The target is an ImmA/IrrE family metallo-endopeptidase from Corynebacterium.

Target sequence: MNLTHHDGGRKGYWHPASRTISTRRGLTIAEYKSTLTHEIAHAFHGDHYCHGHYKQRQERRADKWAANLLLSPRDVEEALIFNPYPAVAAYDLEVTQHLLETWLRTNHEKITTQPH

Starting nanobody, numbered sequentially along the chain: EVQLVESGGGLVQPGGSLRLSCTTSTSIFVFSPMGWYRQAPGKQRELVASINILGGANYADSMKGRFTISRDNARNTVFLEMNNLTTEDTAVYYCNANRFSYDRGETNYWGQGTQVTVSS

Predicted complex (target, then binder):
């Protein structure tokens, strides 16, 4: 697997034929960690070029895999206690808001507080 | 698309109680602090209570422990239990979901409202 960088365009690319991940220069720490891990998910799953419904499934799987790798229920709960907005908590967790929200969509029951 | 649907309003005598419900889409519920606001005729909309995604609640001072906000994550529903109601509590009650993002700023989603009338 090869790692490279590019300017402009999308934050990250996975090129199946050359097995190359490319990340855009100038990303924040949160963007870089989230983007690189998302593209590593494609490499791990052996994803190939596709369109439409199949592409969406590949992207959702990559996001979910990356979110579960980078985030734990304990860390997410602690961040949200300190900053109850996902946008702010994502910054503290060094992931994008999108990736944290992906995690919450499937894992929020792991951090849900009991009724008062 | 985001929908918030309130229910549970109605007519009640002073000293009575009501329980309001707000059901939301899954796509907003797990990301958003939720709240109840009210607006009486001729008055500005005011916060009644809010609850964050972890269940931490905050109340306007004028509610004096008479109201309780809670959330049921399994049903994507937020409740407002209102006790010891007075005529001053007569208003349309609105459910609110609030989402913040750095690139789009704050977005507020509102329900249609449910009427609460306290009268003898």
């Amino acid at each position: 697997m090869n790692l490279t960088h590019h300017d402009g365009g999308r934050k990250g690319y996975w090129h199946p034929a050359s097995r190359t991940i490319s990340t855009r220069r100038g990303l924040t720490i949160a963007e870089y960690k989230s983007t690189l891990t998302h593209e590593i998910a494609h490499a791990f799953h052996g994803d190939h070029y596709c369109h439409g419904h199949y592409k969406q499934r590949q992207e959702r799987r990559a996001d979910k895999w990356a979110a579960n790798l980078l985030l734990s229920p304990r860390d997410v709960e602690e961040a949200l206690i300190f900053n109850p907005y996902p946008a702010v908590a994502a910054y503290d967790l060094e992931v994008t808001q999108h990736l944290l929200e992906t995690w919450l969509r499937t894992n929020h029951e792991k951090i849900t507080t009991q009724p008062h | 698309e985001v929908q918030l649907v309130e229910s549970g309003g109605g007519l009640v005598q002073p000293g009575g109680s009501l329980r309001l419900s707000c059901t939301t889409s899954t796509s907003i519920f797990v990301f958003s602090p939720m709240g109840w606001y009210r607006q009486a005729p001729g008055k500005q909309r005011e916060l009644v209570a809010s609850i964050n995604i972890l269940g931490g609640a905050n109340y306007a001072d004028s509610m004096k422990g008479r109201f309780t906000i809670s959330r049921d994550n399994a049903r994507n529903t937020v409740f407002l239990e209102m006790n010891n109601l007075t005529t001053e509590d007569t208003a349309v009650y609105y459910c609110n979901a609030n989402r913040f993002s750095y690139d789009r700023g704050e977005t507020n989603y509102w329900g249609q409202g449910t009427q609460v009338t306290v009268s003898s």

Every structure and every change in binding described here comes from prediction, not from measurement.

## Mutant 1: positions 30 and 102

The binder changes from V to I at position 30 in CDR1 and from Y to F at position 102 in CDR3. V30 rests against target H108, and Y102 against target A87. Predicted binding is essentially unchanged, so the starting design remains the baseline, the best design so far. I30 adds target R105, F102 adds target V88, and binder N98 and F100 engage target Y85. Extra contacts evidently need not bring an advantage.

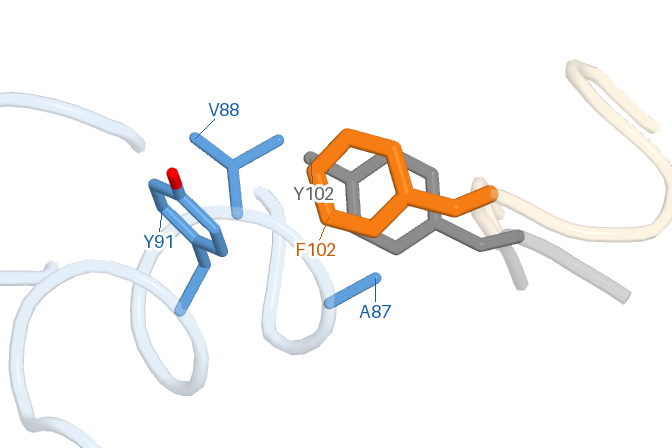
Y to F at position 102 beside target A87, V88 and Y91, with the old side chain gray, the new one orange and target residues blue. Here and below, any dashes link polar atoms that lie close in one sampled model; the text counts only contacts that most of the models share.

## Mutant 2: position 54

The mutation is L to E at position 54 in CDR2, where leucine nestles against the target's helical residues L80, I81 and I111. The predicted effect is negative, and the baseline stands. No reliable binding geometry emerges, plausibly because a carboxylate must shed water to enter this hydrophobic patch and gains little in return.

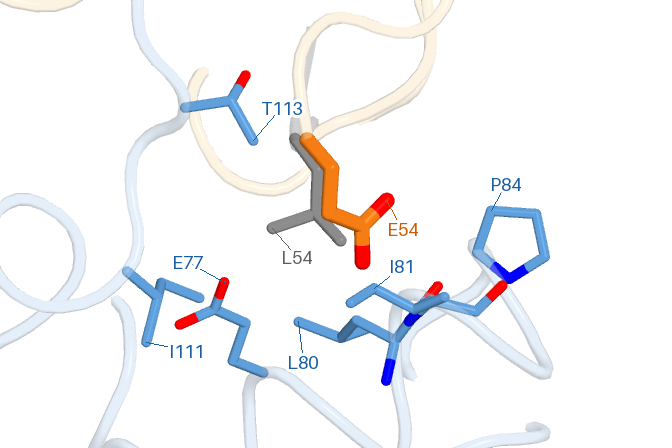
L to E at position 54, overlaid on the earlier pose near target L80, I81 and I111.

## Mutant 3: positions 54 and 55

L to F at position 54 is paired with G to A at position 55. L54 occupies the patch at target L80, I81 and I111, while G55 makes no lasting contact. This mutant is a poorer predicted binder and is set aside. Its placement is uncertain. The rigid ring may fit badly, or alanine may restrict a loop conformation that glycine allows.

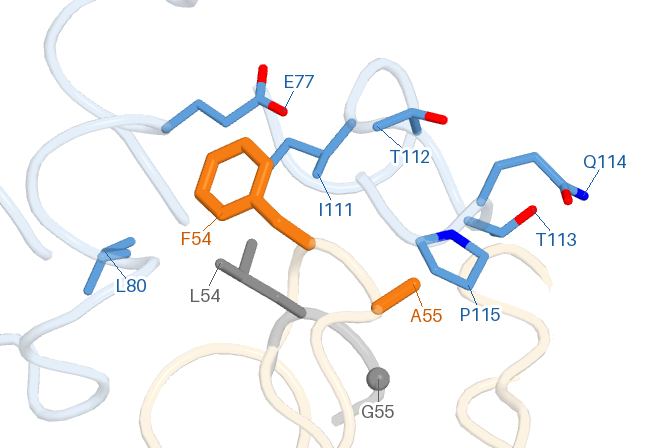
L to F at position 54 and G to A at position 55, near target E77, L80 and I111.

## Mutant 4: position 33

In CDR1, the change is P to T at position 33. Proline lies against Y85, in a target loop. The calculation disfavors the mutant, leaving the baseline in place. With no dependable pose, the cause can only be inferred: threonine may bring an unsatisfied hydroxyl to a spot suited to hydrocarbon.

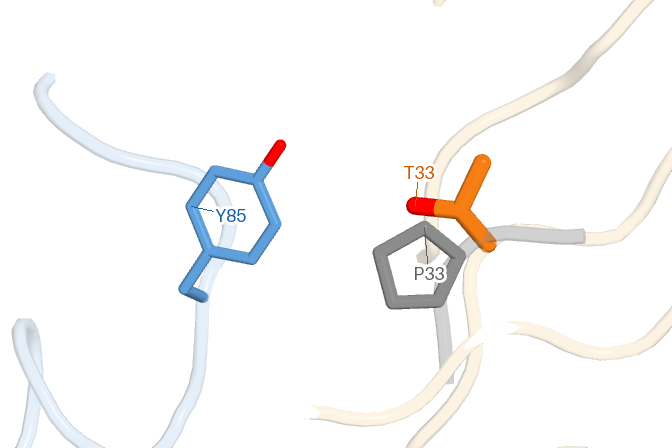
P to T at position 33, with target Y85.

## Mutant 5: position 101

This mutant carries S to W at position 101 in CDR3, where serine only grazes target A87 and Q97. The calculation is indifferent, and the mutation is not kept. Even tryptophan merely brushes target Q97, suggesting that this position lies at the rim of the interface. Elsewhere, binder I53 picks up target P86, and binder Y102 trades target A87 for Y91.

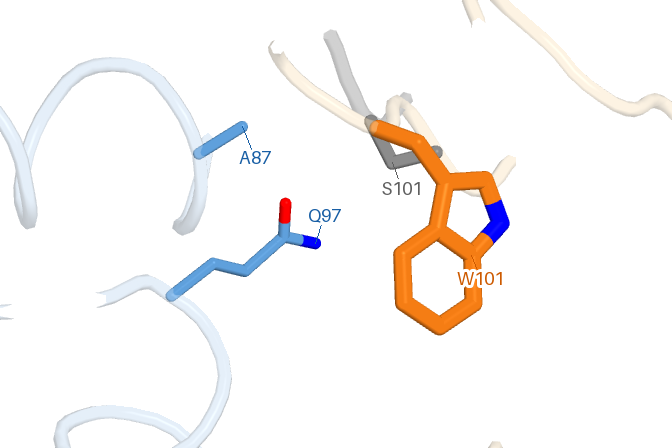
S to W at position 101, with target A87 and Q97.

## Mutant 6: positions 30 and 100

V to I at position 30 now accompanies F to L at position 100 in CDR3. V30 touches target H108, while F100 leans on target A87 and hydrogen-bonds through its backbone to target Q97. The pair is predicted to boost binding and becomes the baseline.

I30 spreads across target L104, R105 and H108. L100 keeps the backbone bond and contacts both Y85 and A87 of the target. Binder I53 gains target P86, and binder Y102 exchanges its contact with target A87 for a backbone hydrogen bond to Q97. Leucine may let CDR3 settle more closely. Mutant 1 hints that I30 is insufficient by itself, but neither mutation is tested alone.

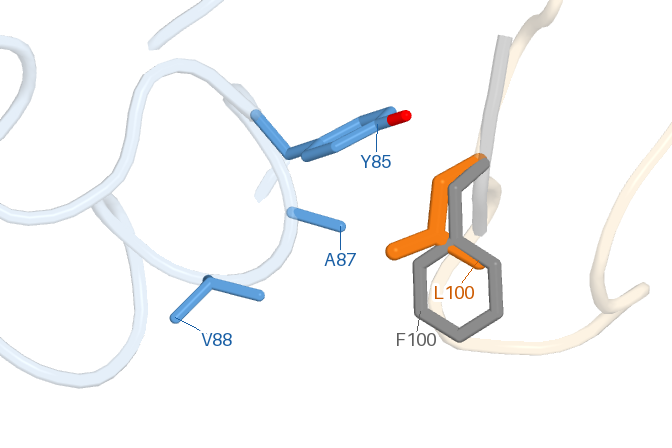
F to L at position 100, with target Y85, A87 and V88.

## Mutant 7: positions 54 and 100

The mutations are L to F at position 54 and L back to F at position 100. L54 meets target L80, I81 and I111, and L100 meets target Y85, A87 and Q97. By the score, the mutant is far inferior, and it is dropped. The model cannot place it with confidence. Since F100 is compatible with a defined pose in the starting design, suspicion falls mainly on F54.

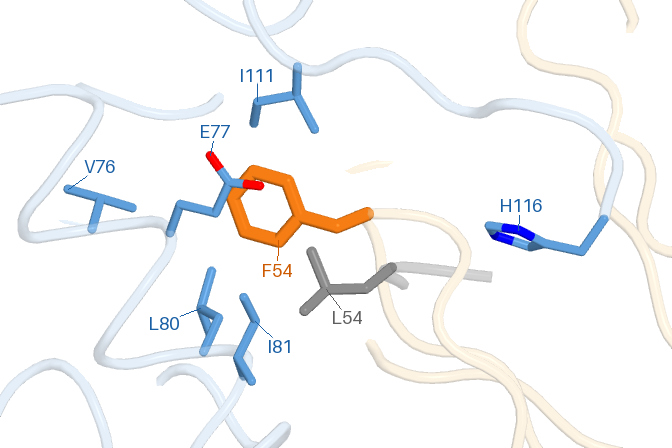
L to F at position 54, among target E77, L80, I81 and I111.

## Mutant 8: positions 53 and 101

I to E at position 53 in CDR2 comes with S to T at position 101. I53 sits against target L80 and P86, whereas S101 scarcely reaches target Q97. The predicted effect is strongly negative, so the baseline holds. No convincing complex forms in the model. Because position 101 tolerates even tryptophan, a charge against nonpolar neighbors at position 53 is the likelier cause.

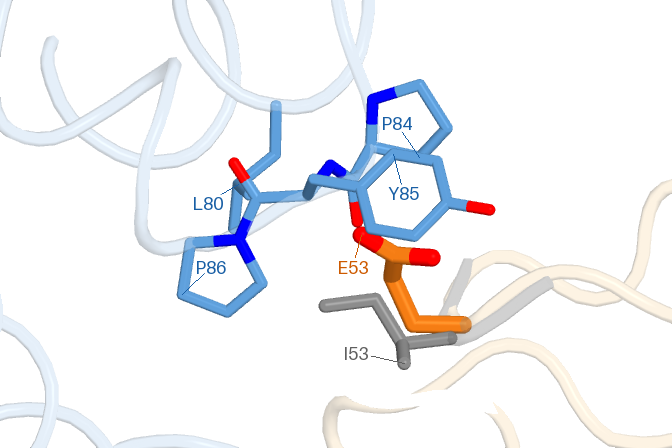
I to E at position 53, overlaid on the earlier pose near target L80, P84, Y85 and P86.

## Mutant 9: position 33

The single mutation is P to D at position 33, replacing the ring that touches target Y85. It is predicted to diminish binding greatly and is not retained. The pose is unresolved. As with threonine, polarity is the probable difficulty, here compounded by the cost of stripping water from a charge.

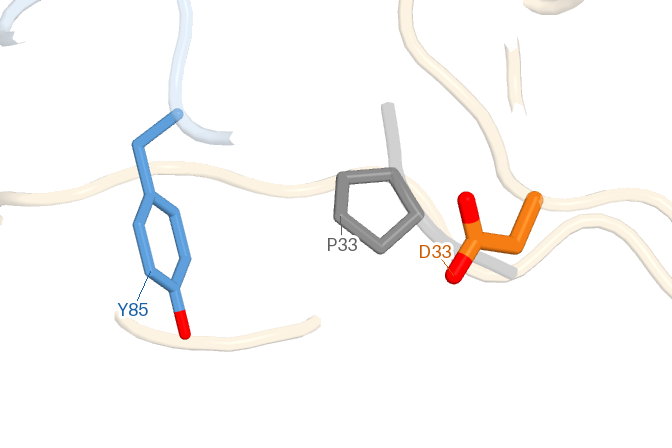
P to D at position 33, with target Y85.

## Mutant 10: positions 31 and 99

F to W at position 31 in CDR1 joins R to N at position 99 in CDR3. F31 lies along target E101, L104 and R105, and R99 forms a salt bridge with target E101. The result is a much poorer predicted binder, and the baseline is kept. No trustworthy pose is available to separate the causes. Tryptophan may crowd the helix, and asparagine may be too short to reach target E101.

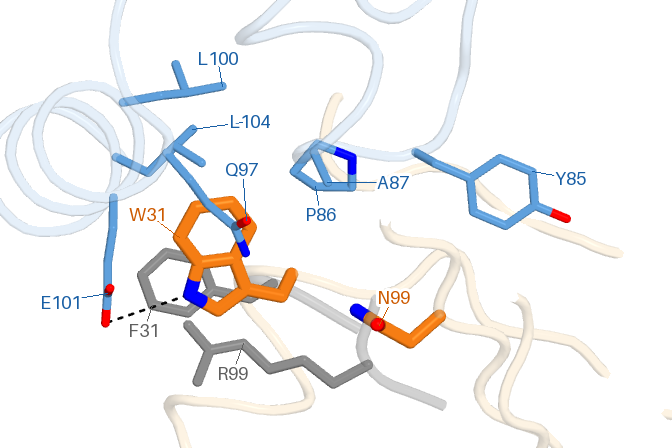
F to W at position 31 and R to N at position 99, near target Q97, E101 and L104.

## Mutant 11: positions 30 and 54

Here the mutations are I to A at position 30 and L to Y at position 54. I30 covers target L104, R105 and H108, while L54 contacts target L80, I81 and I111. The calculation strongly disfavors the combination, which goes no further. Its binding mode is undefined. Alanine presumably gives up useful packing, and tyrosine again puts a ring in the aliphatic patch.

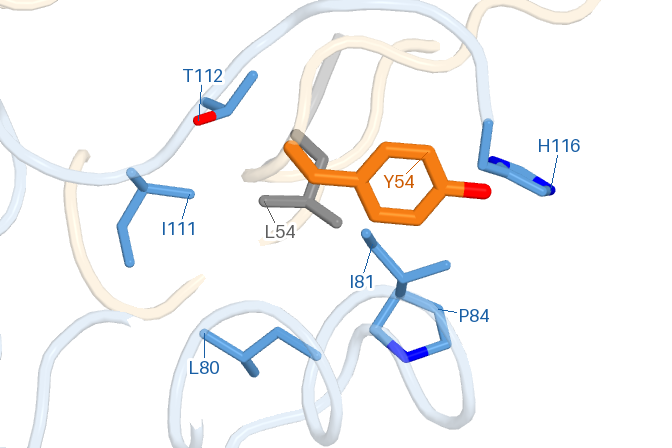
L to Y at position 54, near target L80, I81 and I111.

## Mutant 12: positions 30 and 31

Neighboring residues change, I to E at position 30 and F to H at position 31. Together the originals cover the target helix at E101, L104, R105 and H108. Predicted binding falls sharply, and the baseline stays. The model settles on no clear arrangement. Although glutamate might pair with target R105, losing hydrophobic cover over target L104 probably matters more.

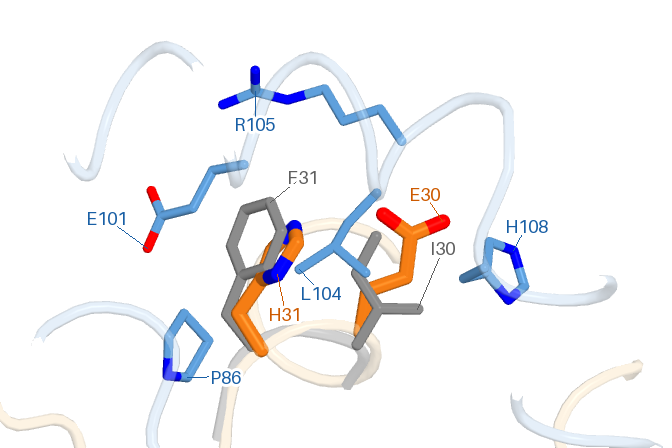
I to E at position 30 and F to H at position 31, overlaid on the earlier pose near target E101, L104, R105 and H108.

## Mutant 13: positions 54 and 102

This mutant combines L to W at position 54 with Y to W at position 102. L54 rests on target L80, I81 and I111, and the backbone of Y102 bonds to target Q97. It is far inferior by the score and is discarded. The pose is again uncertain. W102 may contribute, but every aromatic tried at position 54 accompanies a predicted loss, suggesting that shape matters there as well as hydrophobicity.

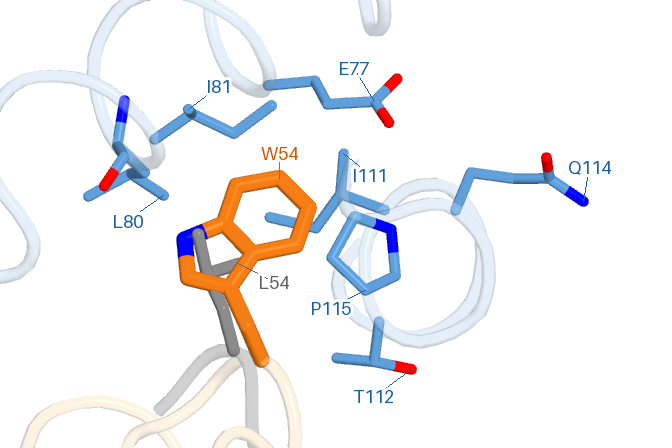
L to W at position 54, near target L80, I81 and I111.

## Mutant 14: positions 33 and 53

P to V at position 33 is combined with I to L at position 53. P33 touches target Y85, and I53 touches target L80 and P86. The calculation favors this mutant, and both mutations enter the baseline.

V33 contacts target P84 as well as Y85, while L53 shifts to target T112. Binder I30 loses target R105, and binder L100 loses target A87. Valine resembles threonine in shape but lacks its hydroxyl, which supports a nonpolar preference at position 33. The gain cannot, however, be assigned to either mutation alone.

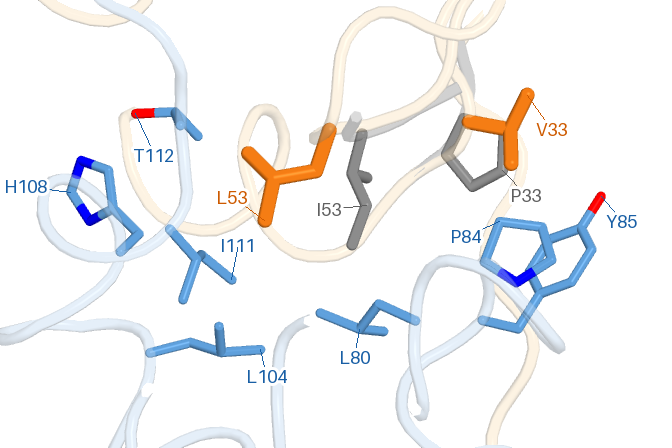
P to V at position 33 and I to L at position 53, with target L80, P84, Y85 and T112.

## Mutant 15: positions 31 and 101

The binder takes F to V at position 31 and S to K at position 101. F31 spans target E101, L104 and R105, while S101 skims target A87 and Q97. A large negative effect is predicted, and neither mutation is kept.

V31 retains only target E101, and K101 remains peripheral. Binder I30 regains target R105, but binder R99 now lies close to that same positive residue. Lost aromatic packing is the likeliest explanation, perhaps aggravated by this repulsion.

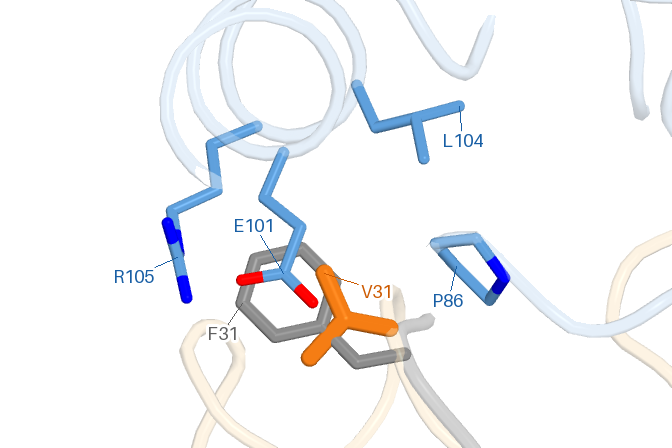
F to V at position 31, with target P86, E101, L104 and R105.

## Mutant 16: position 99

The mutation is R to Y at position 99, where arginine makes the salt bridge to target E101. It is predicted to boost binding greatly, and the mutant becomes the baseline.

Y99 hydrogen-bonds to target Q97 and E101 and also packs against E101. Binder L100 recovers target A87. Tyrosine probably succeeds by combining reach, a hydroxyl and a broad packing surface, without bringing positive charge near target R105. A salt bridge is not necessarily the best way to engage a glutamate.

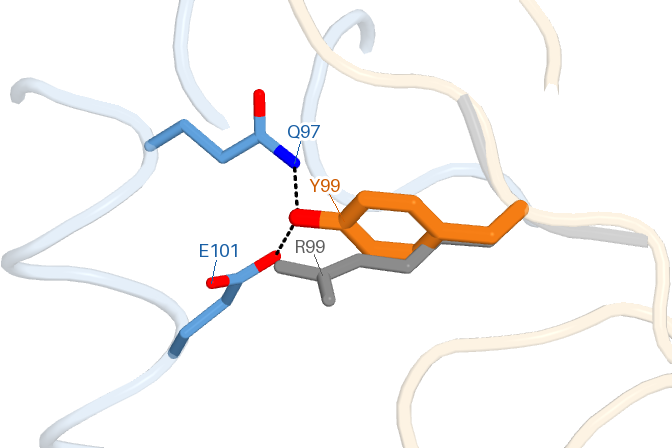
R to Y at position 99, with target Q97 and E101.

## Mutant 17: positions 53 and 100

L back to I at position 53 is paired with L to Y at position 100. L53 contacts target T112, while L100 touches target Y85 and A87 and bonds through its backbone to Q97. The mutant is a poorer predicted binder, so the baseline is unchanged.

I53 moves to target L80 and L104, and binder F31 gains target P86. Y100 keeps target Y85 and the backbone bond but loses A87. A ring may fit here less well than leucine, though the contacts do not settle which mutation is responsible.

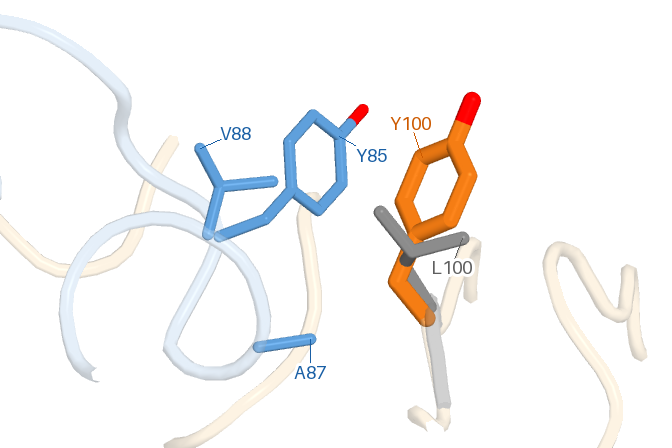
L to Y at position 100, with target Y85, A87 and V88.

## The resulting design

The best design overall is mutant 16, a far better predicted binder than the start, with a confidently modelled interface. It carries V to I at position 30, P to V at position 33, I to L at position 53, R to Y at position 99 and F to L at position 100.

Its sequence: EVQLVESGGGLVQPGGSLRLSCTTSTSIFIFSVMGWYRQAPGKQRELVASINLLGGANYADSMKGRFTISRDNARNTVFLEMNNLTTEDTAVYYCNANYLSYDRGETNYWGQGTQVTVSS

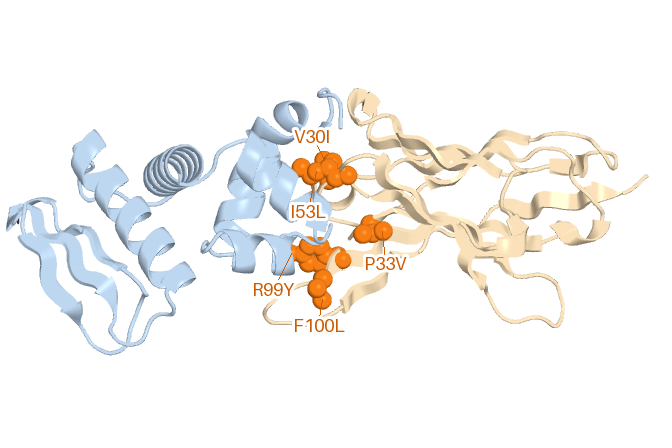
The final complex, with the target pale blue, the binder pale orange and the side chains that differ from the start as orange spheres.

## What the target wants

The predictions favor a largely nonpolar binding surface with well-placed neutral hydrogen bonds. Binder I30 and F31 cover the target helix around L104, and a small nonpolar residue at position 33 meets target P84 and Y85. Leucine suits position 53, beside target T112, and especially position 54, against target L80, I81, I111 and H116.

In CDR3, the clearest gain is tyrosine at position 99, engaging target Q97 and E101. Leucine is the favored partner for target Y85 and A87 at position 100, while the backbone at positions 100 and 102 bonds to target Q97. Binder N52, N73 and N98, never varied, contact target P84, T112 and Y85, respectively. Position 101 appears to offer little.

The predictions argue against polar residues at position 33 and against glutamate at position 54. On the evidence of paired mutations, they also discourage aromatics at position 54, acids at positions 30 and 53, and replacing F31.